# Reshaping an antibody Fv against an SCP2 domain

An isoleucine on a strand of the target touches both chains of the starting antibody, offering its backbone for a hydrogen bond and its side chain for packing. The target is an SCP2 domain-containing protein from Actinomycetota, possibly a single domain of it.

Target sequence: MNKEIFNYLETVTQSLNINNKDNLNKIYLQIISDEDITTINLGNSNIGFENEVDYLIIKMDESTFFNLKDNKKHPEDLMFDEKIKIKGNLDLLK

Starting Fv: VH: EVQLVQSGAEVKKPGSSVKVSCKASGGTFNTHPYSWVRQAPGQGLEWMGVIDLPKGTTNYAQKFQGRVTITADESTSTAYMELSSLRSEDTAVYYCARFNAGGTAAFSWGQGTLVTVSS VL: NFMLTQPHSVSESPGKTVTISCTRSSGSISSGFVQWYQQRPGSAPTTVIYEGDDRRSGVPDRFSGSIDSSSNSASLTISGLKTEDEADYYCQSYDSSLKAVVFGGGTKLTVL

Structure prediction before any mutation:
């Protein structure tokens, strides 16, 4: 995993339009590669999955992450193209 | 692609110890947990413990607590498992498994190391 | 402290569909992600399903995973069975309170 991802977590979180900052501890960014998955808690930036009951996981590969960071693609287009996938409780984004 | 290459088969006497190595290549080493899982002949998979990196924090299954030690050497990208006070029922294939950085799923498995404990 | 219970063996003919269950003894099946591993004789396990229903890259789409909260179980379903699917299959979950990995007992799939 590219370590620069951690430098831009806040930027990408803002691009995903996560309005309720109280829910960040239940929302996870998952970076997927062919042979690996890295799951990052958006509330504390720790690697790992810690919320077993009420959660949201936002899944993307590294290139999709940097396209969001650089404002090259809109998240709605990436979801339509299946470059971003979501699992869990969507109400956590509100 | 991440590859895990383990040390070769060993034959041990009861009461001795064994240390199995697991060298990782093709990915990041110090951002992933490494578990050790054994399988006795004809039996299922049995989790022994994990080392979380970079902190080096370990957690062991209760059955092996006091007999197992899991370590890592970041300079060689190698994880180790040492099992002491060997008994005949410790005869098994020992696997290392690299879990995703979240620690929930194994995505890479070593080829396995047969440890035979016989008098 | 929970256990994952799998049937010891299942069998079915080529071209048919088989489902392997994985039942959690205490706590909710949904409180931990479930993985499925395939192990052919003499080989290390390989990951086929992770996080309940996600296929690993390169796994055919005839392999699928599901979670059933009402029966407190996960399932691996293999459609269009091929003789190469003959293997042992293990479910696995994580106990966050013990920070421990939990494997099911394994299921031998025979393709007749």
């Amino acid at each position: 995993m590219n370590k620069e991802i951690f430098n831009y977590l806040e930027t990408v979180t803002q691009s995903l339009n996560i309005n309720n900052k109280d829910n960040l501890n239940k929302i996870y960014l998952q970076i997927i590669s062919d042979e690996d998955i890295t799951t990052i808690n958006l509330g504390n930036s720790n690697i790992g999955f810690e919320n077993e009951v009420d959660y949201l996981i936002i899944k993307m590969d590294e290139s999709t992450f940097f396209n969001l960071k650089d404002n090259k693609k809109h998240p709605e287009d990436l979801m339509f193209d299946e470059k971003i996938k979501i699992k869990g409780n969507l109400d956590l984004l509100k | 692609e991440v590859q895990l290459v383990q040390s070769g088969a060993e034959v041990k006497k009861p009461g001795s110890s064994v240390k199995v190595s697991c060298k990782a290549s093709g990915g990041t080493f110090n951002t992933h947990p490494y578990s050790w899982v054994r399988q006795a002949p004809g039996q299922g998979l049995e989790w022994m413990g994990v080392i979380d990196l970079p902190k080096g924090t370990t957690n062991y299954a209760q059955k092996f607590q006091g007999r197992v030690t899991i370590t890592a050497d970041e300079s060689t990208s190698t994880a180790y498992m040492e099992l002491s006070s060997l008994r005949s029922e410790d005869t098994a294939v020992y696997y290392c498994a690299r879990f995703n950085a979240g620690g929930t799923a194994a995505f890479s498995w070593g080829q396995g190391t047969l440890v035979t404990v016989s008098s | 402290n929970f256990m994952l219970t799998q049937p010891h063996s299942v069998s079915e003919s080529p071209g048919k569909t088989v489902t392997i269950s994985c039942t959690r003894s205490s706590g909710s099946i949904s409180s931990g992600f479930v993985q499925w591993y395939q192990q052919r004789p003499g080989s290390a396990p390989t990951t086929v399903i992770y996080e309940g229903d996600d296929r690993r890259s390169g796994v055919p789409d005839r392999f699928s995973g599901s979670i059933d909260s009402s029966s407190n179980s996960a399932s691996l379903t293999i459609s269009g069975l091929k003789t190469e699917d003959e293997a042992d299959y293990y479910c696995q979950s994580y106990d966050s309170s013990l920070k421990a990995v939990v494997f099911g007992g394994g299921t031998k799939l025979t393709v007749l």

None of these antibodies has been made or assayed; every structure and outcome is computed. Numbering is sequential along each chain.

That isoleucine, target I37, meets heavy-chain N100, A101 and F107 and light-chain Y50. Heavy-chain R98 pairs with target D36, while light-chain F33 lies against target F49, Y55 and I57. Light-chain E51, D53 and D54 form salt bridges to target K59 and K87. Each variant is built on the incumbent, the best design so far, and compared with it.

## 1. Heavy-chain A101I + G102H

Heavy-chain A101I + G102H is predicted to bind more weakly. In CDR-H3, A101 pairs backbones with target I37, and G102 grazes target T39 and I47–F49. The variant has no reliable pose, so the cause is unclear.

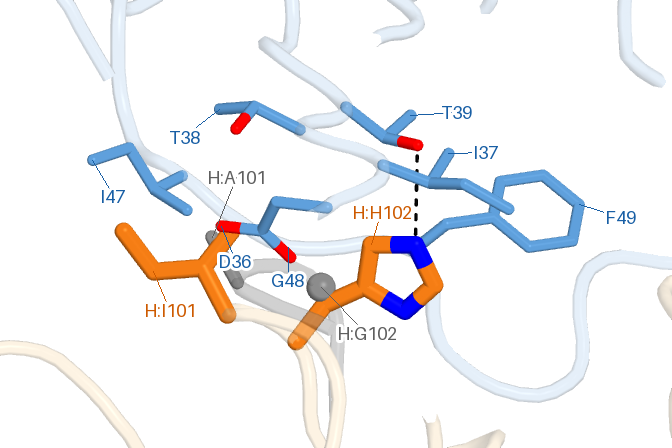
Heavy-chain A101I + G102H, with old side chains gray, new ones orange, and target residues, including I37 and F49, blue. These views use one predicted model apiece and draw its polar contacts as dashes; only those that persist from model to model count as bonds in the text.

## 2. Heavy-chain P54I + G102F

Heavy-chain P54I + G102F scores below the incumbent. P54 has no persistent contact, and G102 only brushes the target. A ring might crowd that spot, but the variant cannot be placed with confidence.

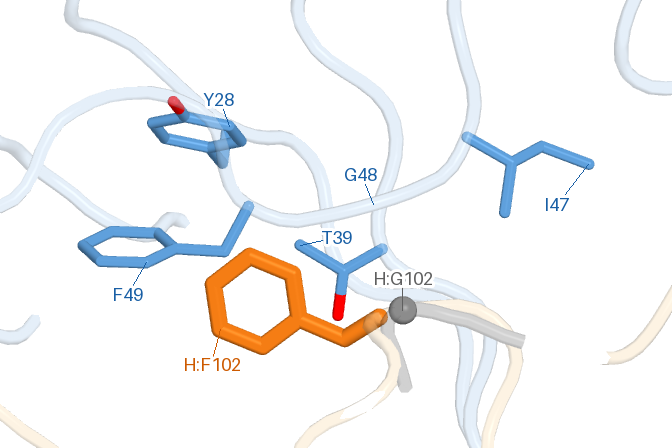
Heavy-chain G102F with target Y28, T39 and F49.

## 3. Heavy-chain N100V + A101D

Heavy-chain N100V + A101D is predicted to bind more tightly and becomes the incumbent. Position 100 still packs against target I37, and 101 keeps its backbone bond there. Nonpolar valine may suit the isoleucine better, though the unchanged contacts single out neither change.

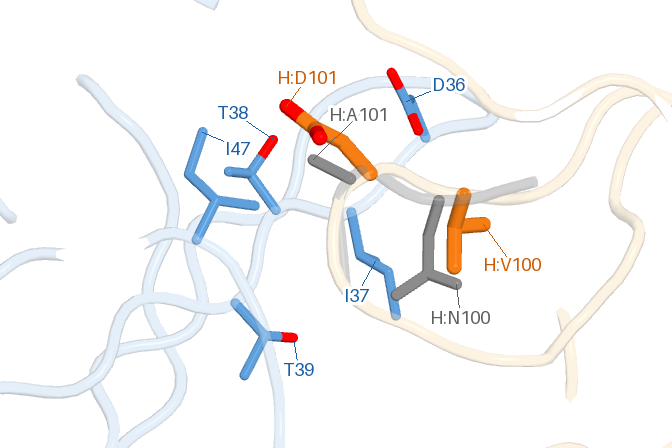
Heavy-chain N100V + A101D with target I37, T38 and T39.

## 4. Heavy-chain K55R + F107I

With heavy-chain K55R + F107I, predicted affinity is higher, and both changes stay. R55 packs against target N46 and bonds to its backbone, where lysine had no stable partner. I107 keeps target I37 but releases E35. The pose also shifts, adding bonds from heavy-chain H32 and light-chain R56 to the backbones of target I37 and E35, respectively, so the benefit may be distributed.

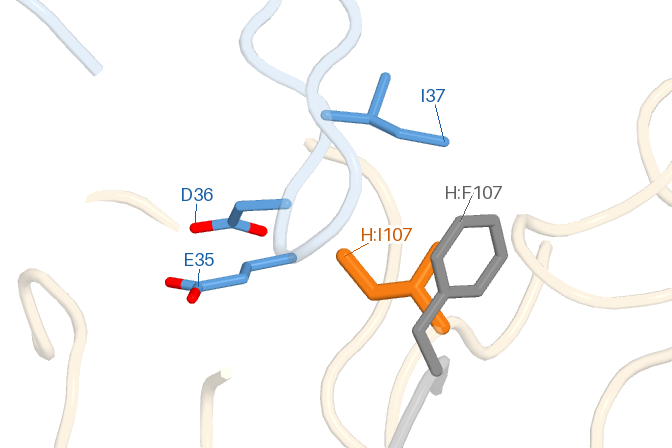
Heavy-chain F107I with target E35, D36 and I37.

## 5. Heavy-chain P54I + light-chain F33R

Heavy-chain P54I + light-chain F33R is a poorer predicted binder. Position 54 trades a backbone bond to target N46 for packing against I47. R33 retains target F49 but loses the phenylalanine's contacts with Y55, I57 and K87. Either loss could be responsible.

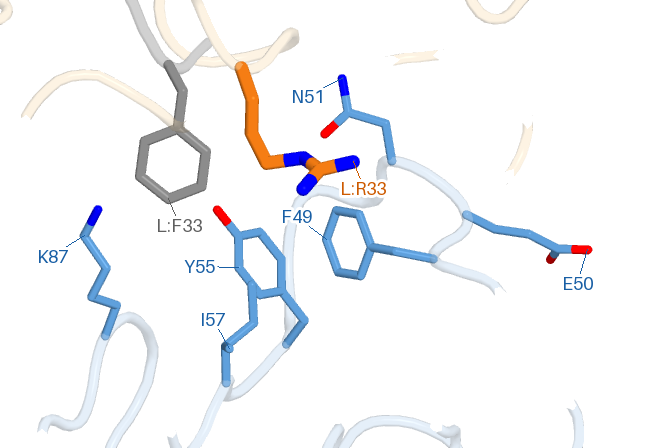
Light-chain F33R with target F49, Y55, I57 and K87.

## 6. Heavy-chain D101F + light-chain G32A

Heavy-chain D101F + light-chain G32A scores far below the incumbent. F101 packs against target I47 and G48, and A32 against target F49 and Y55. However, the backbone bond from 101 to target T39 disappears, and light-chain F33 leaves target I57. The added packing may disturb a better arrangement.

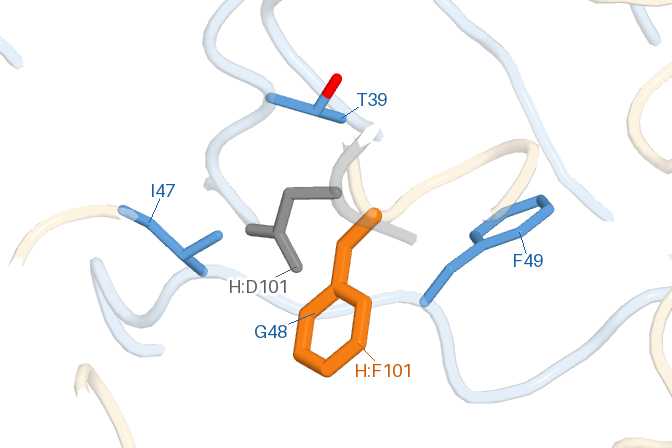
Heavy-chain D101F with target T39, I47 and G48.

## 7. Heavy-chain R55K + D101Q

Heavy-chain R55K + D101Q is computed to be unfavorable. Lysine gives up the arginine's hold on target N46, while Q101 touches target I47 instead of bonding to T39. The lost hydrogen bonds are a plausible cost.

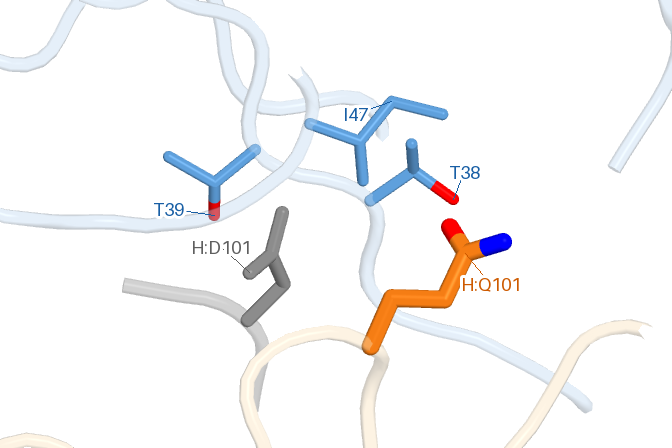
Heavy-chain D101Q with target T38, T39 and I47.

## 8. Heavy-chain G102V + T104E

Heavy-chain G102V + T104E is a better predicted binder and is carried forward. G102 by now pairs backbones with target F49 and E50, whereas valine makes no lasting contact. Position 104 leaves target E50 to pack against F49 and hydrogen-bond to Q30 and T39. Glutamate's longer reach may outweigh the loss at 102.

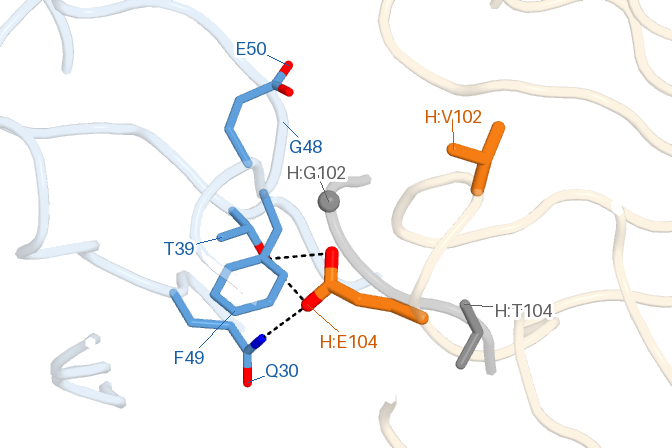
Heavy-chain G102V + T104E with target Q30, T39, F49 and E50.

## 9. Heavy-chain R98S + light-chain S31D

Predicted affinity is far lower with heavy-chain R98S + light-chain S31D. No dependable pose emerges. Serine cannot replace the salt bridge from R98 to target D36, which seems the likelier cause because S31 has no regular contact.

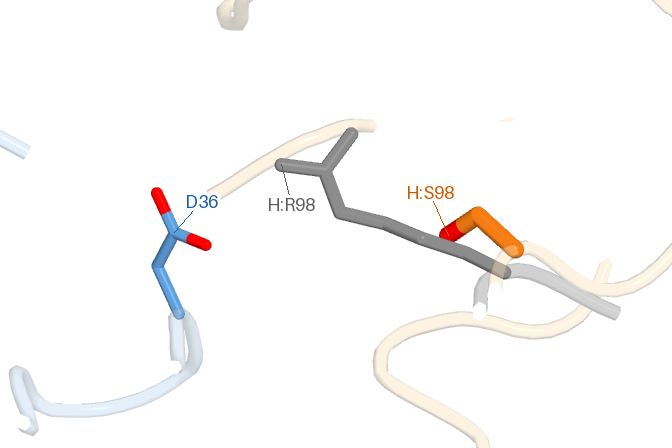
Heavy-chain R98S with target D36.

## 10. Light-chain R56K + S96T

Light-chain R56K + S96T is predicted to bind more weakly. Arginine bonds to the backbone of target E35, which the shorter lysine hardly reaches. T96 gains packing against target N51, apparently too little to compensate.

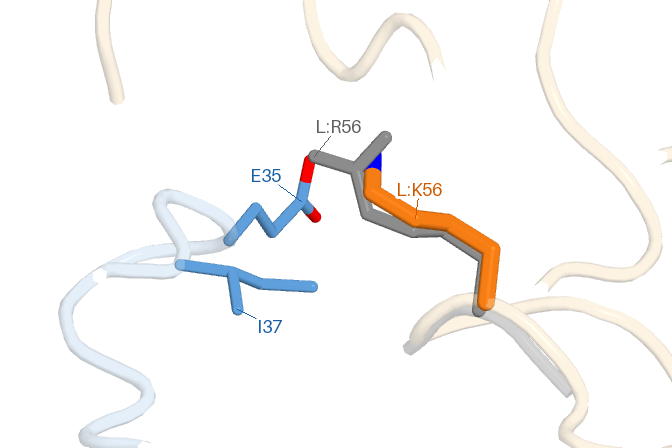
Light-chain R56K with target E35 and I37.

## 11. Heavy-chain V100Y + D101T

Heavy-chain V100Y + D101T is computed to be strongly unfavorable. Y100 still meets target I37 and T101 still meets G48, but the bond that D101 now makes to the backbone of target F49 is gone. Heavy-chain H32, E104 and I107 also lose packing, suggesting that the bulky tyrosine may displace its neighbors.

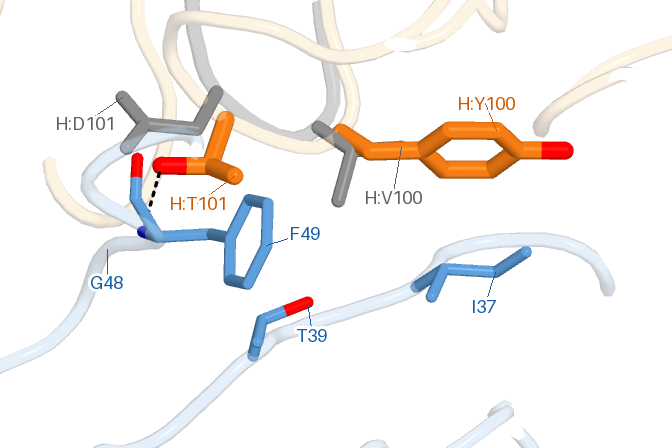
Heavy-chain V100Y + D101T with target I37, G48 and F49.

## 12. Light-chain F33N + S96G

Light-chain F33N + S96G is a much poorer predicted binder. Phenylalanine covers target F49, Y55 and I57, whereas the small, polar asparagine only skims Y55. Position 96 has no stable contact either way, so uncovering this hydrophobic patch is the probable cause. Heavy-chain R55 also loses a salt bridge to target E50, and heavy-chain E104 its hydrogen bonds.

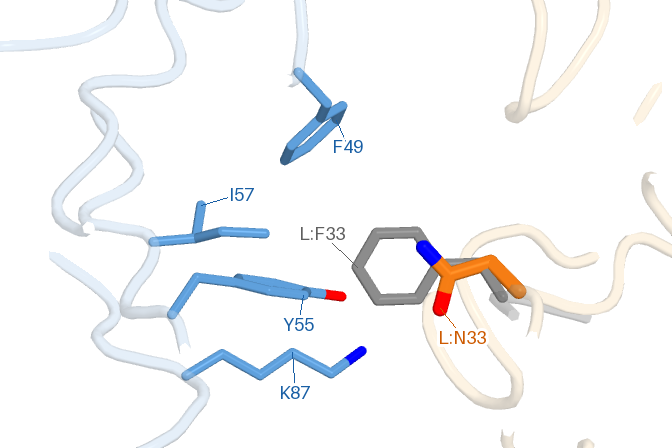
Light-chain F33N with target F49, Y55 and I57.

## 13. Heavy-chain E104L + I107F

Heavy-chain E104L + I107F is predicted to bind far more weakly. Leucine keeps target F49 but cannot hydrogen-bond to Q30 or T39. F107 keeps target I37 but loses D36, and nearby bonds to the backbones of target D34 and E35 vanish. The ring may fit poorly, although neither change is isolated.

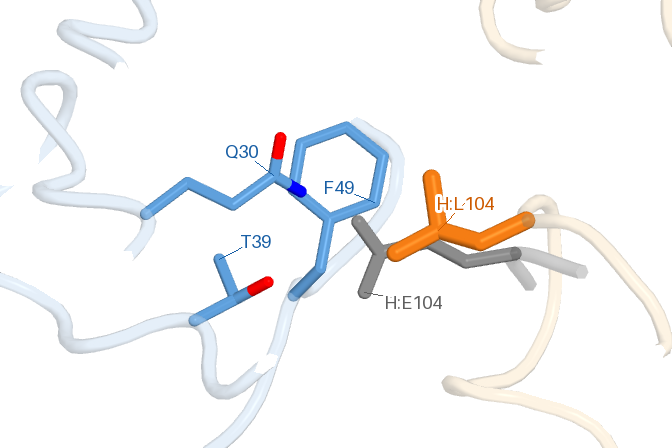
Heavy-chain E104L with target Q30, T39 and F49.

## 14. Heavy-chain E104D + I107L

Heavy-chain E104D + I107L scores about level with the incumbent, which stays. L107 preserves packing against target D36 and I37. D104 merely grazes target Q30, giving up glutamate's hydrogen bonds and packing, which suggests that those contacts are dispensable.

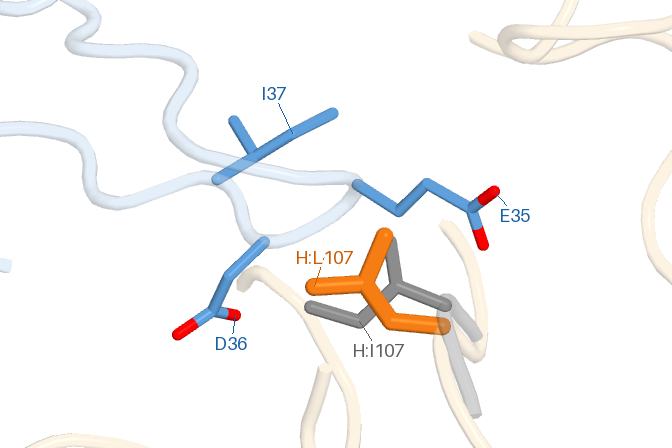
Heavy-chain I107L with target E35, D36 and I37.

## 15. Heavy-chain V100N + E104T

For heavy-chain V100N + E104T, predicted affinity is lower. Both changes restore starting residues. N100 keeps target I37 and adds a bond to T39, while T104 loses its bonds to target Q30 and T39 and most of its F49 contact. Valine's nonpolar surface or the acid at 104 may be worth more than the new bond.

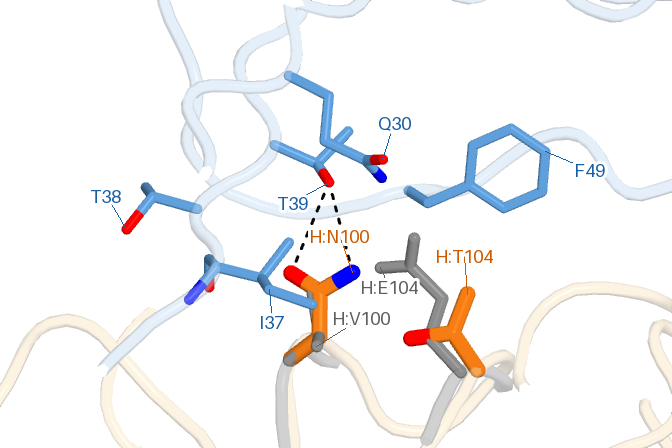
Heavy-chain V100N + E104T with target Q30, I37, T39 and F49.

## 16. Heavy-chain I107F + light-chain F33N

Heavy-chain I107F + light-chain F33N scores far below the incumbent. It has no trustworthy pose. I107 rests on target D36 and I37, and F33 on target F49, Y55 and I57, so both patches may be disrupted at once.

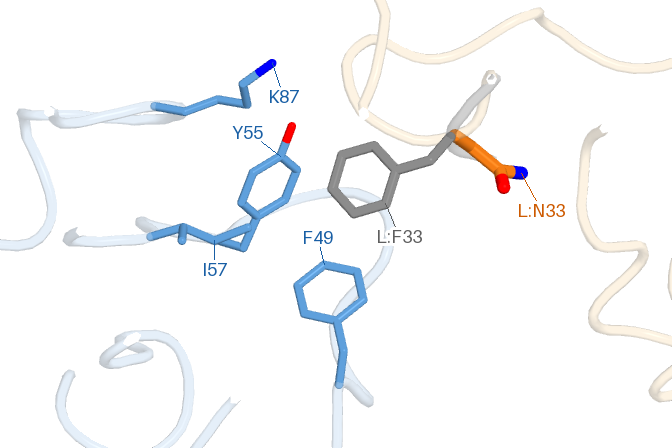
Light-chain F33N, laid onto the earlier design's pose, with target F49, Y55 and I57.

## 17. Heavy-chain F99M + light-chain F33R

Heavy-chain F99M + light-chain F33R is computed to be favorable and becomes the incumbent. R33 gives up target I57 but packs against F49 and Y55 and bonds to the backbones of E50 and E52. Arginine's flat, hydrogen-bonding tip suits aromatic rings beside an exposed loop. Heavy-chain E104 loses its hydrogen bonds, and neither residue at 99 steadily touches the target. In variant 5, the same arginine reaches only target F49, so its value appears to depend on context.

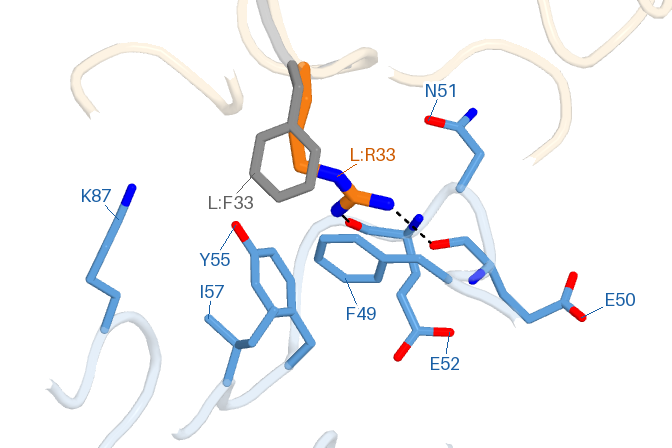
Light-chain F33R with target F49, E50, E52 and Y55.

## 18. Heavy-chain I107F + light-chain R33N

Heavy-chain I107F + light-chain R33N is predicted to bind much more weakly. Its placement is uncertain. Asparagine is probably too short to reproduce arginine's packing and backbone bonds, and phenylalanine may again fit badly beside target D36 and I37.

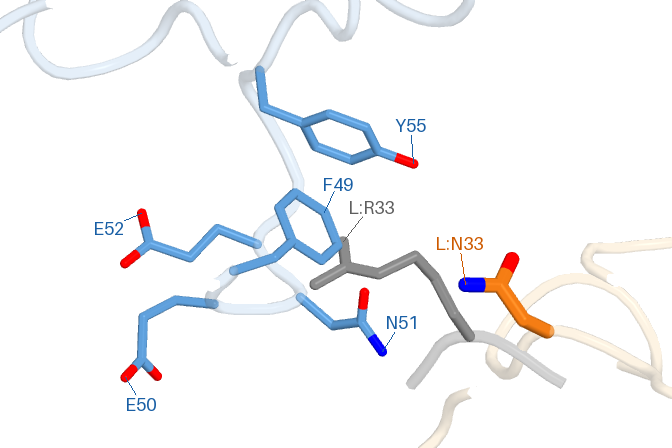
Light-chain R33N with target F49, E50, E52 and Y55.

## The final design and what the target wants

Variant 17 is the best overall and a far better predicted binder than the start. It carries heavy-chain K55R + F99M + N100V + A101D + G102V + T104E + F107I and light-chain F33R, and its interface is modelled with confidence.

Final Fv: VH: EVQLVQSGAEVKKPGSSVKVSCKASGGTFNTHPYSWVRQAPGQGLEWMGVIDLPRGTTNYAQKFQGRVTITADESTSTAYMELSSLRSEDTAVYYCARMVDVGEAAISWGQGTLVTVSS VL: NFMLTQPHSVSESPGKTVTISCTRSSGSISSGRVQWYQQRPGSAPTTVIYEGDDRRSGVPDRFSGSIDSSSNSASLTISGLKTEDEADYYCQSYDSSLKAVVFGGGTKLTVL

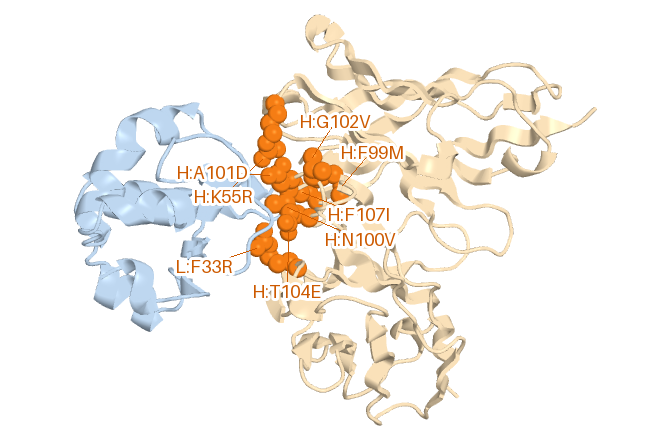
The final complex, with the target pale blue, the binder pale orange, and side chains that differ from the start as orange spheres.

Because the changes come in pairs, preferences at single positions are inferences. Around target D36 and I37, the predictions favor heavy-chain R98 for the salt bridge, valine at heavy-chain 100, and isoleucine or leucine at heavy-chain 107. Over target F49 and Y55, they favor a large, flat group at light-chain 33: phenylalanine, or arginine when it also reaches the loop backbone.

Arginines at heavy-chain 55 and light-chain 56 fare better than lysines. Heavy-chain D101 is favored despite lying near the like charge of target E50, as is an acid at heavy-chain 104. Light-chain E51, D53 and D54 still pair with target K59 and K87, though no variant changes them.

The predictions disfavor aromatic rings at heavy-chain 100, 101, 102 and 107, asparagine at light-chain 33, and losing the salt bridge to target D36.